Student: The target is a bacterial serine protease, or possibly one domain of it: MSRLPPLLLLCLLPFASAAAEADKPSRADLQRVLERHGRSVVHVKGPRNAGPGVFVGSAGQVLTSVTPVGASFTGLNAATVEHDGKTLPARVVMASQDLQVAVLAAPDGAYPAAPVKVLRDGDSLDGRWLVGVLPAKKGQPARPVPARARAAQPPFYDVPLALPAGSPVFDAEGRLVAVVVKKHRRGCRVLPLSAVKVELASVDMP

The starting design is a nanobody: QVQLQESGGGLVQAGGSLRLSCAASGNISSFVWMGWYRQAPGKEREFVAAIFSTGFTDYADSVKGRFTISRDNAKNTVYLQMNSLKPEDTAVYYCASSGRDYWGQGTQVTVSS

A model of the two together, with the target as the first chain:
């Protein structure tokens, strides 16, 4: 064997190469995200606009962009949430132009949600592998796609995957970590869940 | 099943007024909001105005100050009062609600210059 001995390769590479490969989503990781996305994603409708959103916890809180609703409707049943063929009224808990997101509350009940990841102080998504789900279109099914996040103007990150505003974004372990706040032609801007953790403190965490 | 019927469209000179009506076959107080939308030839349907069950109203910037949305729950009817009409307001106007996509057939508004 004129190549590297297995023992020498193991000693020289485990720090750098193993860490990089361990972070990259596997095929199984992508499929887990697709399943969790499919269960937890909703269609949010307001009078002006509509877009995706996601259940956060099982109690009916929905995270979405500010586009379907605005801050002037806080406290009102100003939106509807469609999930699994059912349409529910939703109260606007908060809407923030600065953060570009809204939190809604569906009626009391039990709702499907993915596990969440709330970043701790000092943690960053910069350079991390995230997973988004491209929506189904024209006979093509929804597809999970990995992409690396890059720091943008705080508290935002940019992801080179063009997702609609309100779309959920997952980490490689299949935990909900961020929401899309703005779509660009070549990517999107996302807000990590940690930026709305006061509003999320009332949501059951897995 | 709720059906919506728009009426009150027509031909009007620029600067004139029209009042549109949207009659519902069911109880409109059950909707979170009802709204007016319009579609000009070759363009996408766009938001015009909404009224919420709370009485709050919302308007597109292009119509704010000229159009007024209102409702009469006893008549199950939503109105759009359109004043100071411009040629750019020419479109088919549709009523819709927060429920399922209940679109009426629309009513044509034509504003001549």
């Amino acid at each position: 064997m004129s190549r590297l001995p297995p023992l020498l390769l193991l000693c020289l590479l485990p720090f750098a190469s193993a860490a990089a490969e361990a972070d990259k989503p596997s095929r199984a990781d992508l499929q887990r995200v697709l399943e969790r996305h499919g269960r937890s994603v909703v269609h949010v409708k307001g009078p002006r606009n509509a877009g995706p959103g996601v259940f956060v916890g099982s109690a009916g809180q929905v995270l979405t962009s500010v586009t379907p609703v605005g801050a002037s409707f806080t406290g009102l049943n100003a939106a509807t949430v469609e999930h699994d063929g059912k349409t529910l009224p939703a109260r606007v808990v908060m809407a923030s132009q600065d953060l570009q997101v809204a939190v809604l509350a569906a009626p009391d009940g039990a709702y499907p949600a993915a596990p969440v990841k709330v970043l701790r102080d000092g943690d960053s998504l910069d350079g991390r592998w995230l997973v988004g789900v491209l929506p189904a279109k024209k006979g093509q099914p929804a597809r999970p796609v990995p992409a690396r996040a890059r720091a943008a103007q705080p508290p935002f990150y940019d992801v080179p995957l063009a997702l609609p505003a309100g779309s959920p974004v997952f980490d490689a372990e299949g935990r909900l970590v961020a929401v899309v706040v703005k779509k660009h032609r070549r990517g999107c801007r996302v807000l990590p869940l940690s930026a709305v953790k006061v509003e999320l403190a009332s949501v059951d965490m897995p | 099943q709720v059906q919506l019927q728009e009426s009150g469209g027509g031909l009007v000179q620029a600067g004139g007024s029209l009042r549109l009506s949207c009659a519902a076959s069911g109880n409109i107080s059950s909707f979170v909001w009802m709204g007016w939308y319009r579609q000009a030839p070759g363009k996408e349907r766009e938001f015009v105005a909404a009224i919420f069950s709370t009485g709050f109203t919302d308007y597109a910037d292009s119509v704010k100050g000229r159009f007024t949305i209102s409702r009469d729950n006893a008549k199950n009817t939503v109105y759009l009062q359109m004043n100071s009409l411009k040629p750019e307001d020419t479109a088919v106007y549709y009523c819709a609600s927060s429920g399922r996509d209940y679109w009426g057939q629309g009513t044509q508004v034509t504003v001549s210059s």

How does it sit on the target?

Tutor: It has no reliably predicted position. All structures here are computed, and each effect on binding is a model's judgement of the interface, not a measurement. Residues are numbered straight along each chain, without an antibody scheme, and each design is compared with the baseline, the best so far.

Student: The binder's W33, in CDR1, has no assignable contacts. How does W33H stack up against the start?

Tutor: Behind it in predicted binding, and still without a dependable pose. Histidine is smaller and more polar, but there are no contacts to explain the drop.

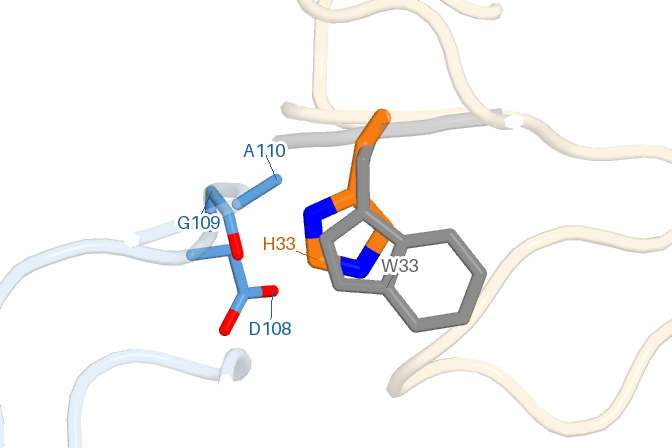
W33H near target D108, G109 and A110, with the old binder laid onto the new pose; the old side chain is gray, the new one orange and the target blue. Here and below, any dashes link polar atoms that lie close in one sampled model; the discussion ignores those that don't recur across predictions.

Student: The binder's Y59, in CDR2, has no known partner either. What does Y59W do to complex formation?

Tutor: It is predicted to leave it about the same. The larger ring leaves the pose unresolved, and the start remains the baseline.

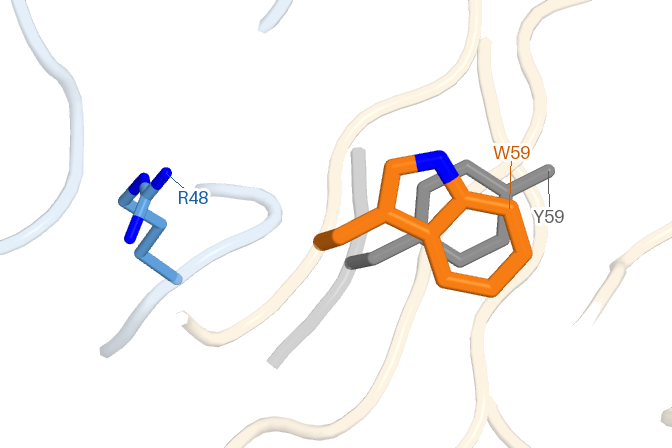
Y59W with target R48.

Student: Back at the unplaced W33, is it true that W33T leaves binding unaffected?

Tutor: No, predicted binding drops, and the placement stays uncertain. Histidine and threonine both lose ground, which may mean this position prefers a large hydrophobic side chain.

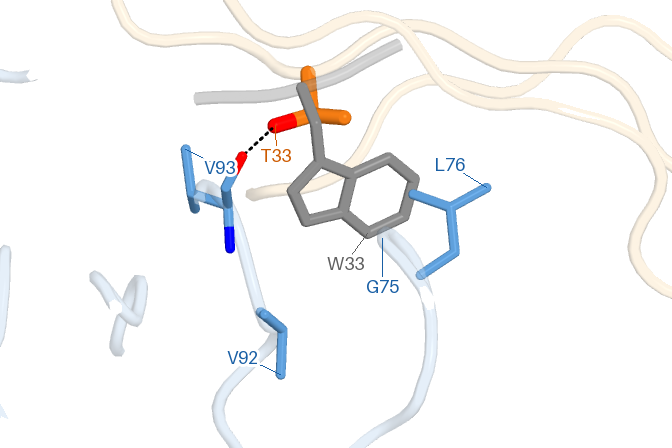
W33T near target G75, L76, V92 and V93, with the old binder laid onto the new pose.

Student: The binder's A50, in CDR2, also lacks defined contacts. Does A50M make a better or a worse binder?

Tutor: A worse one, by prediction. Methionine adds a long, flexible, greasy side chain, but no trustworthy pose emerges to show why that hurts.

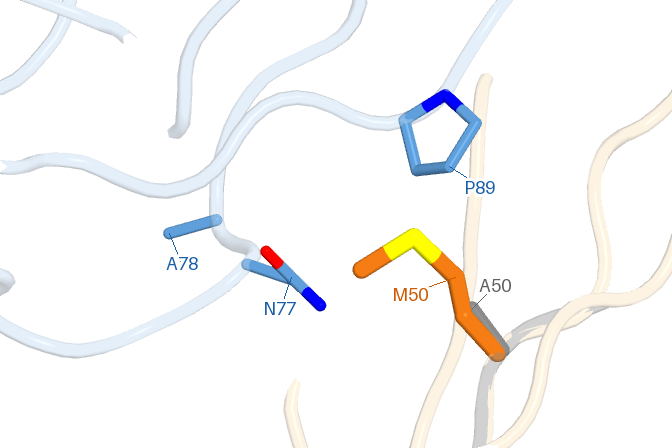
A50M near target N77, A78 and P89, with the old binder laid onto the new pose.

Student: Before I order A50W at that same alanine, does it hurt binding?

Tutor: Yes, computed binding suffers, again with no settled pose. Both larger residues do worse, so I suspect there is little room here.

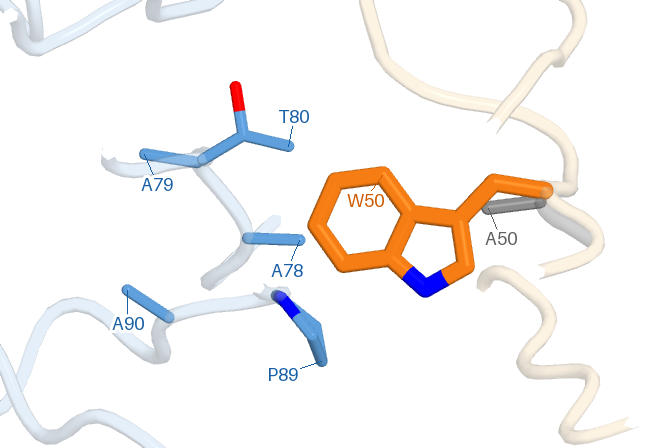
A50W near target A78, A79, T80 and P89, with the old binder laid onto the new pose.

Student: How does Y59T, replacing the unplaced CDR2 tyrosine, compare with the baseline?

Tutor: It comes out ahead in predicted binding and becomes the baseline. There is now a credible pose, in which the backbone of T59 hydrogen-bonds to target R48. Any residue there has a backbone, so threonine's benefit is probably indirect: a small, beta-branched side chain may suit this stretch better than tyrosine or tryptophan.

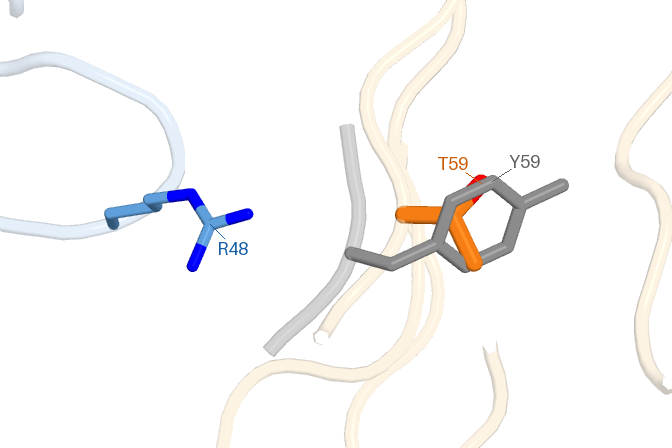
Y59T with target R48.

Student: In that pose, the binder's D58, in CDR2, forms a salt bridge with target R48 and rests against F73. What is the forecast for D58E?

Tutor: Complex formation is predicted to be strongly disfavoured, and the pose becomes unreliable. Glutamate keeps the charge but is a carbon longer, so the exact reach of the carboxylate seems to matter.

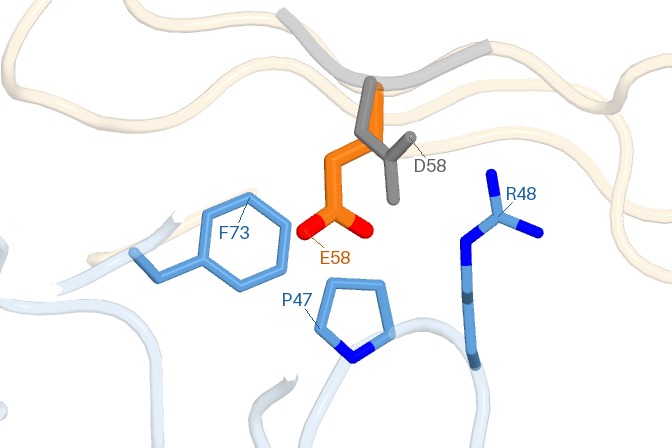
D58E by target P47, R48 and F73, with the variant laid onto the earlier design's pose.

Student: The binder's F52, also in CDR2, lies against target P47, F73 and A78. Is binding indifferent to F52H?

Tutor: No, it is expected to fall sharply, and the model can no longer place the binder. Those partners are all nonpolar, and a smaller, more polar ring probably covers them poorly.

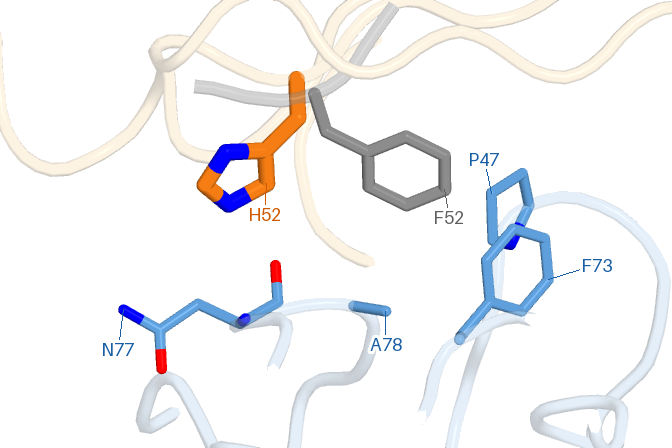
F52H by target P47, F73 and A78, with the variant laid onto the earlier design's pose.

Student: In CDR1, the binder's V32 nestles against target N77, A78, T80 and P89. Is V32Y better or worse?

Tutor: Much worse in the prediction, with no firm pose left. Valine appears to fit a shallow patch where tyrosine would be crowded.

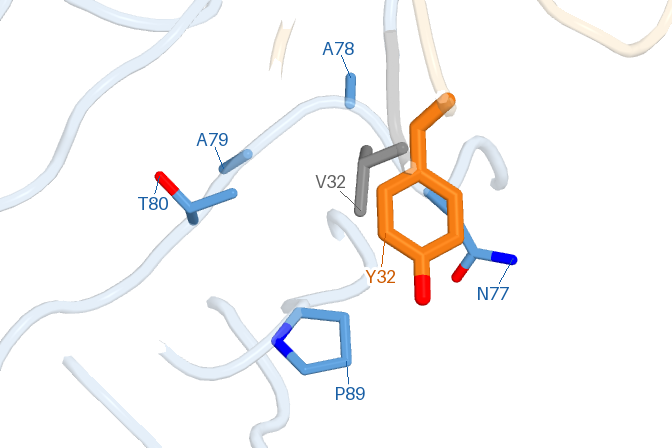
V32Y with target N77, A78, T80 and P89.

Student: And does V32W, on that same patch, hurt binding?

Tutor: Yes, predicted binding suffers badly, and the pose is again uncertain. Two different aromatics giving the same result suggests that bulk is the problem.

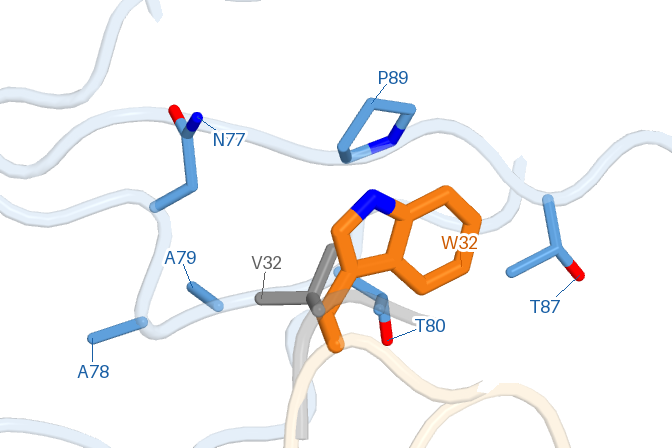
V32W with target N77, A78, T80, T87 and P89.

Student: Where does D58R stand, replacing the aspartate that meets target R48 and F73?

Tutor: Far behind the baseline in computed binding, with no reliable placement. It removes the salt bridge partner and would put a positive charge beside R48, where repulsion is likely.

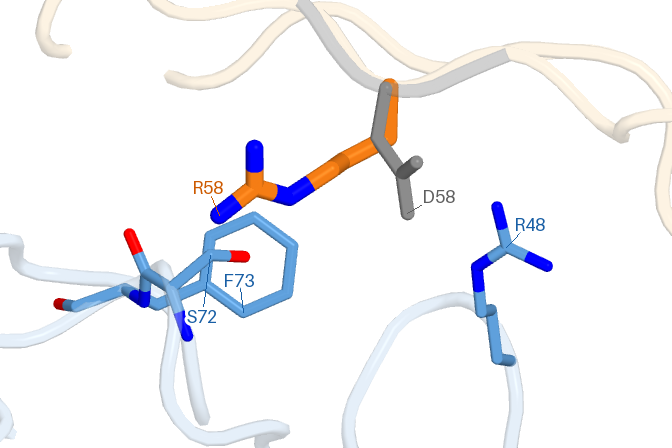
D58R by target R48, S72 and F73, with the variant laid onto the earlier design's pose.

Student: What does F52Y do to complex formation, given that the phenylalanine covers target P47, F73 and A78?

Tutor: It is predicted to make little difference, so the baseline keeps F52. Tyrosine meets the same residues, though the binder's D58 loses its contact with F73. The six-membered ring seems to be what counts, and the hydroxyl brings no evident gain.

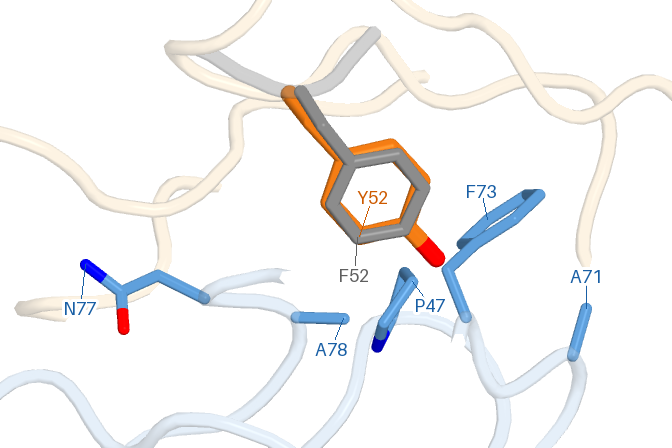
F52Y with target P47, F73 and A78.

Student: Would D58Q, at the aspartate bridging to target R48, leave binding unaffected?

Tutor: No, modelled binding drops steeply and the pose is no longer secure. Glutamine can hydrogen-bond, but it is both neutral and longer, so it probably cannot reproduce that pairing.

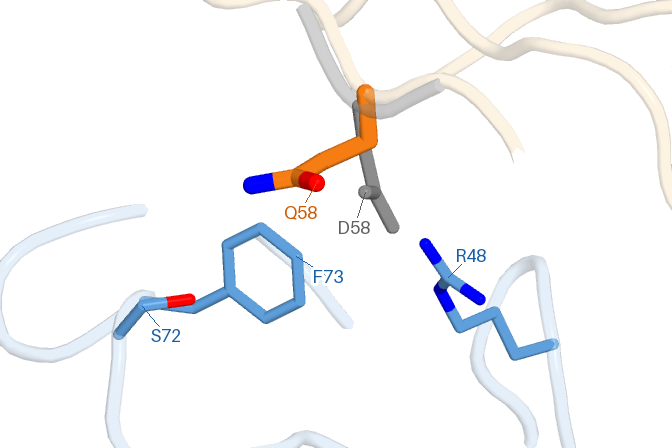
D58Q by target R48, S72 and F73, with the variant laid onto the earlier design's pose.

Student: In the current baseline, the binder's W33 leans on target K45, G46 and P47. Does W33F make a better or a worse binder?

Tutor: A better one, as predicted, and it joins Y59T in the baseline. F33 keeps G46 and P47 but not K45, so added contact is not the explanation. Phenylalanine may fit more neatly while keeping the hydrophobic face that histidine and threonine lack, though those swaps were made before there was a clear pose.

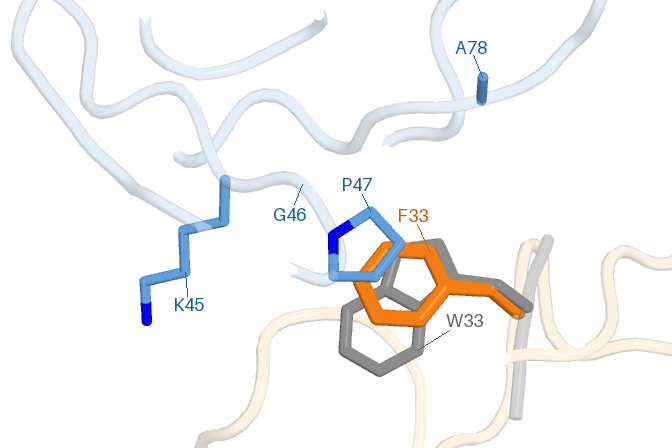
W33F with target K45, G46, P47 and A78.

Student: The binder's R100, in CDR3, has no consistent contact with the target. Would R100E hurt binding?

Tutor: No, it is predicted to help, and it is carried forward. E100 only grazes target K45, so contacts explain little. Trading a positive charge for a negative one may simply suit a surface bearing K45 and R48.

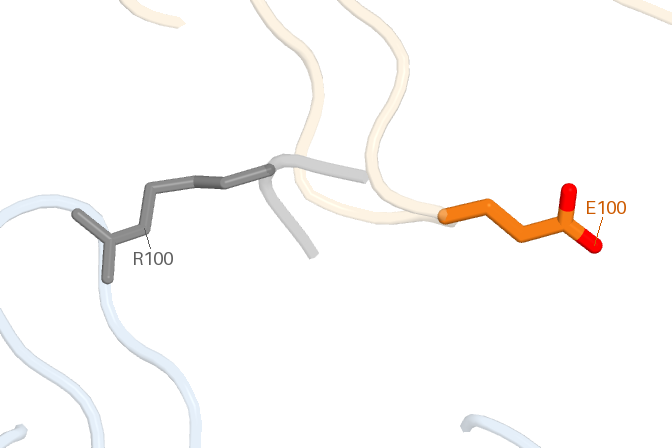
R100E, with the old binder laid onto the new pose and no target residue close enough to draw.

Student: D58 still pairs with target R48 and touches F73. How does D58N measure up?

Tutor: Far behind the baseline in predicted binding, with the pose in doubt. Asparagine is nearly the same shape as aspartate but uncharged, which points to the charge itself being needed.

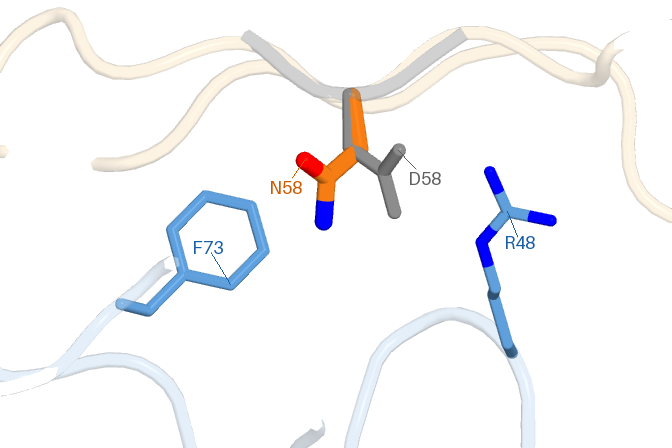
D58N by target R48 and F73, with the variant laid onto the earlier design's pose.

Student: What about complex formation with D58S, at that same contact with R48 and F73?

Tutor: It is predicted to be heavily disfavoured, and no dependable pose remains. Serine is short and neutral. Taken together, the swaps here suggest that both aspartate's charge and its length matter.

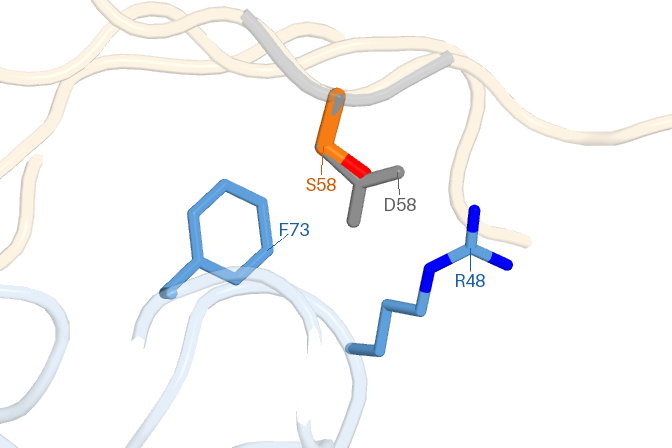
D58S by target R48 and F73, with the variant laid onto the earlier design's pose.

Student: The binder's S98, in CDR3, just brushes target K45 and T80. Is it true that S98R changes nothing in binding?

Tutor: No, predicted binding rises, and the swap is kept. R98 hydrogen-bonds to the backbone of target G46, P47 and R48 and lies against N49. Elsewhere, the binder's V32 gains contact with N77 and the backbone of its G99 hydrogen-bonds to T80, while its D101 loses a salt bridge with K45. Arginine's reach and hydrogen-bond donors suit a loop's exposed carbonyls, which probably outweighs that loss.

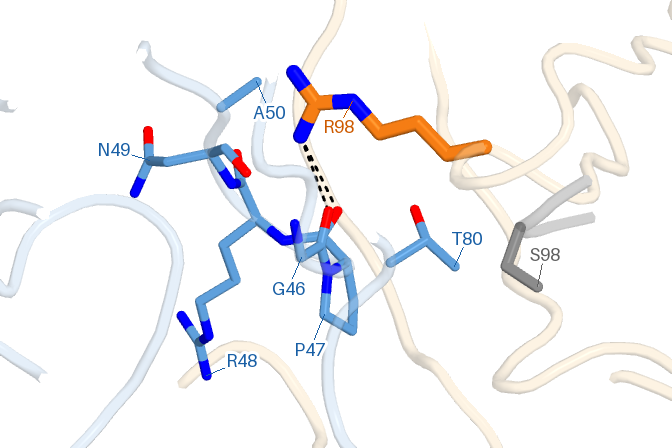
S98R with target G46, P47, R48, N49 and T80.

Student: Which design is best overall?

Tutor: The one combining W33F, Y59T, S98R and R100E. Its predicted binding is far better than the start's, and its interface is modelled with confidence: QVQLQESGGGLVQAGGSLRLSCAASGNISSFVFMGWYRQAPGKEREFVAAIFSTGFTDTADSVKGRFTISRDNAKNTVYLQMNSLKPEDTAVYYCASRGEDYWGQGTQVTVSS

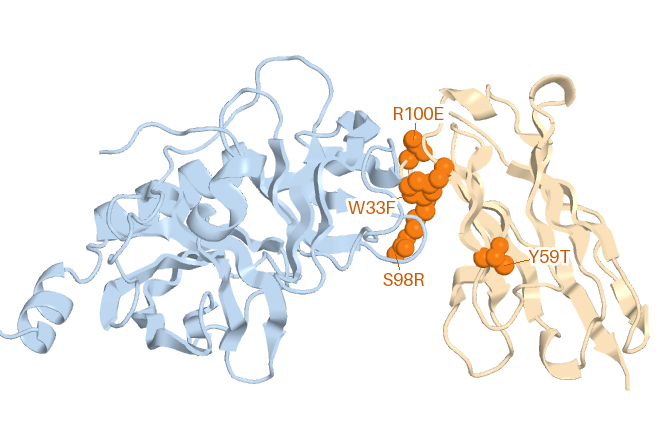
The whole final complex, with the target pale blue, the binder pale orange and the side chains that differ from the start as orange spheres.

Student: So what does this target want from a binder?

Tutor: The predictions favor a binder that surrounds the target's loop from G46 to N49. Target P47 is the hub, contacted by the binder's F33, A50 and F52 and by framework Y37 and F47, with Y37 also hydrogen-bonding to its backbone. Target R48 takes a salt bridge from D58 and a hydrogen bond from the backbone of T59, while R98 binds the loop's backbone. Alongside, the binder's V32 covers the patch around A78 and P89, F56 rests on L76, and G99 reaches T80.

On the binder, that means aspartate at 58, phenylalanine at 33, phenylalanine or tyrosine at 52, and compact residues at 32, 50 and 59. Arginine is favored at 98, where it can reach backbone, but glutamate beats it at 100, so charge has to be judged position by position. The predictions argue against replacing D58, even conservatively, against large aromatics at 32 and histidine at 52, and, on the weaker evidence of designs without a clear pose, against bulk at 50 and small polar residues at 33.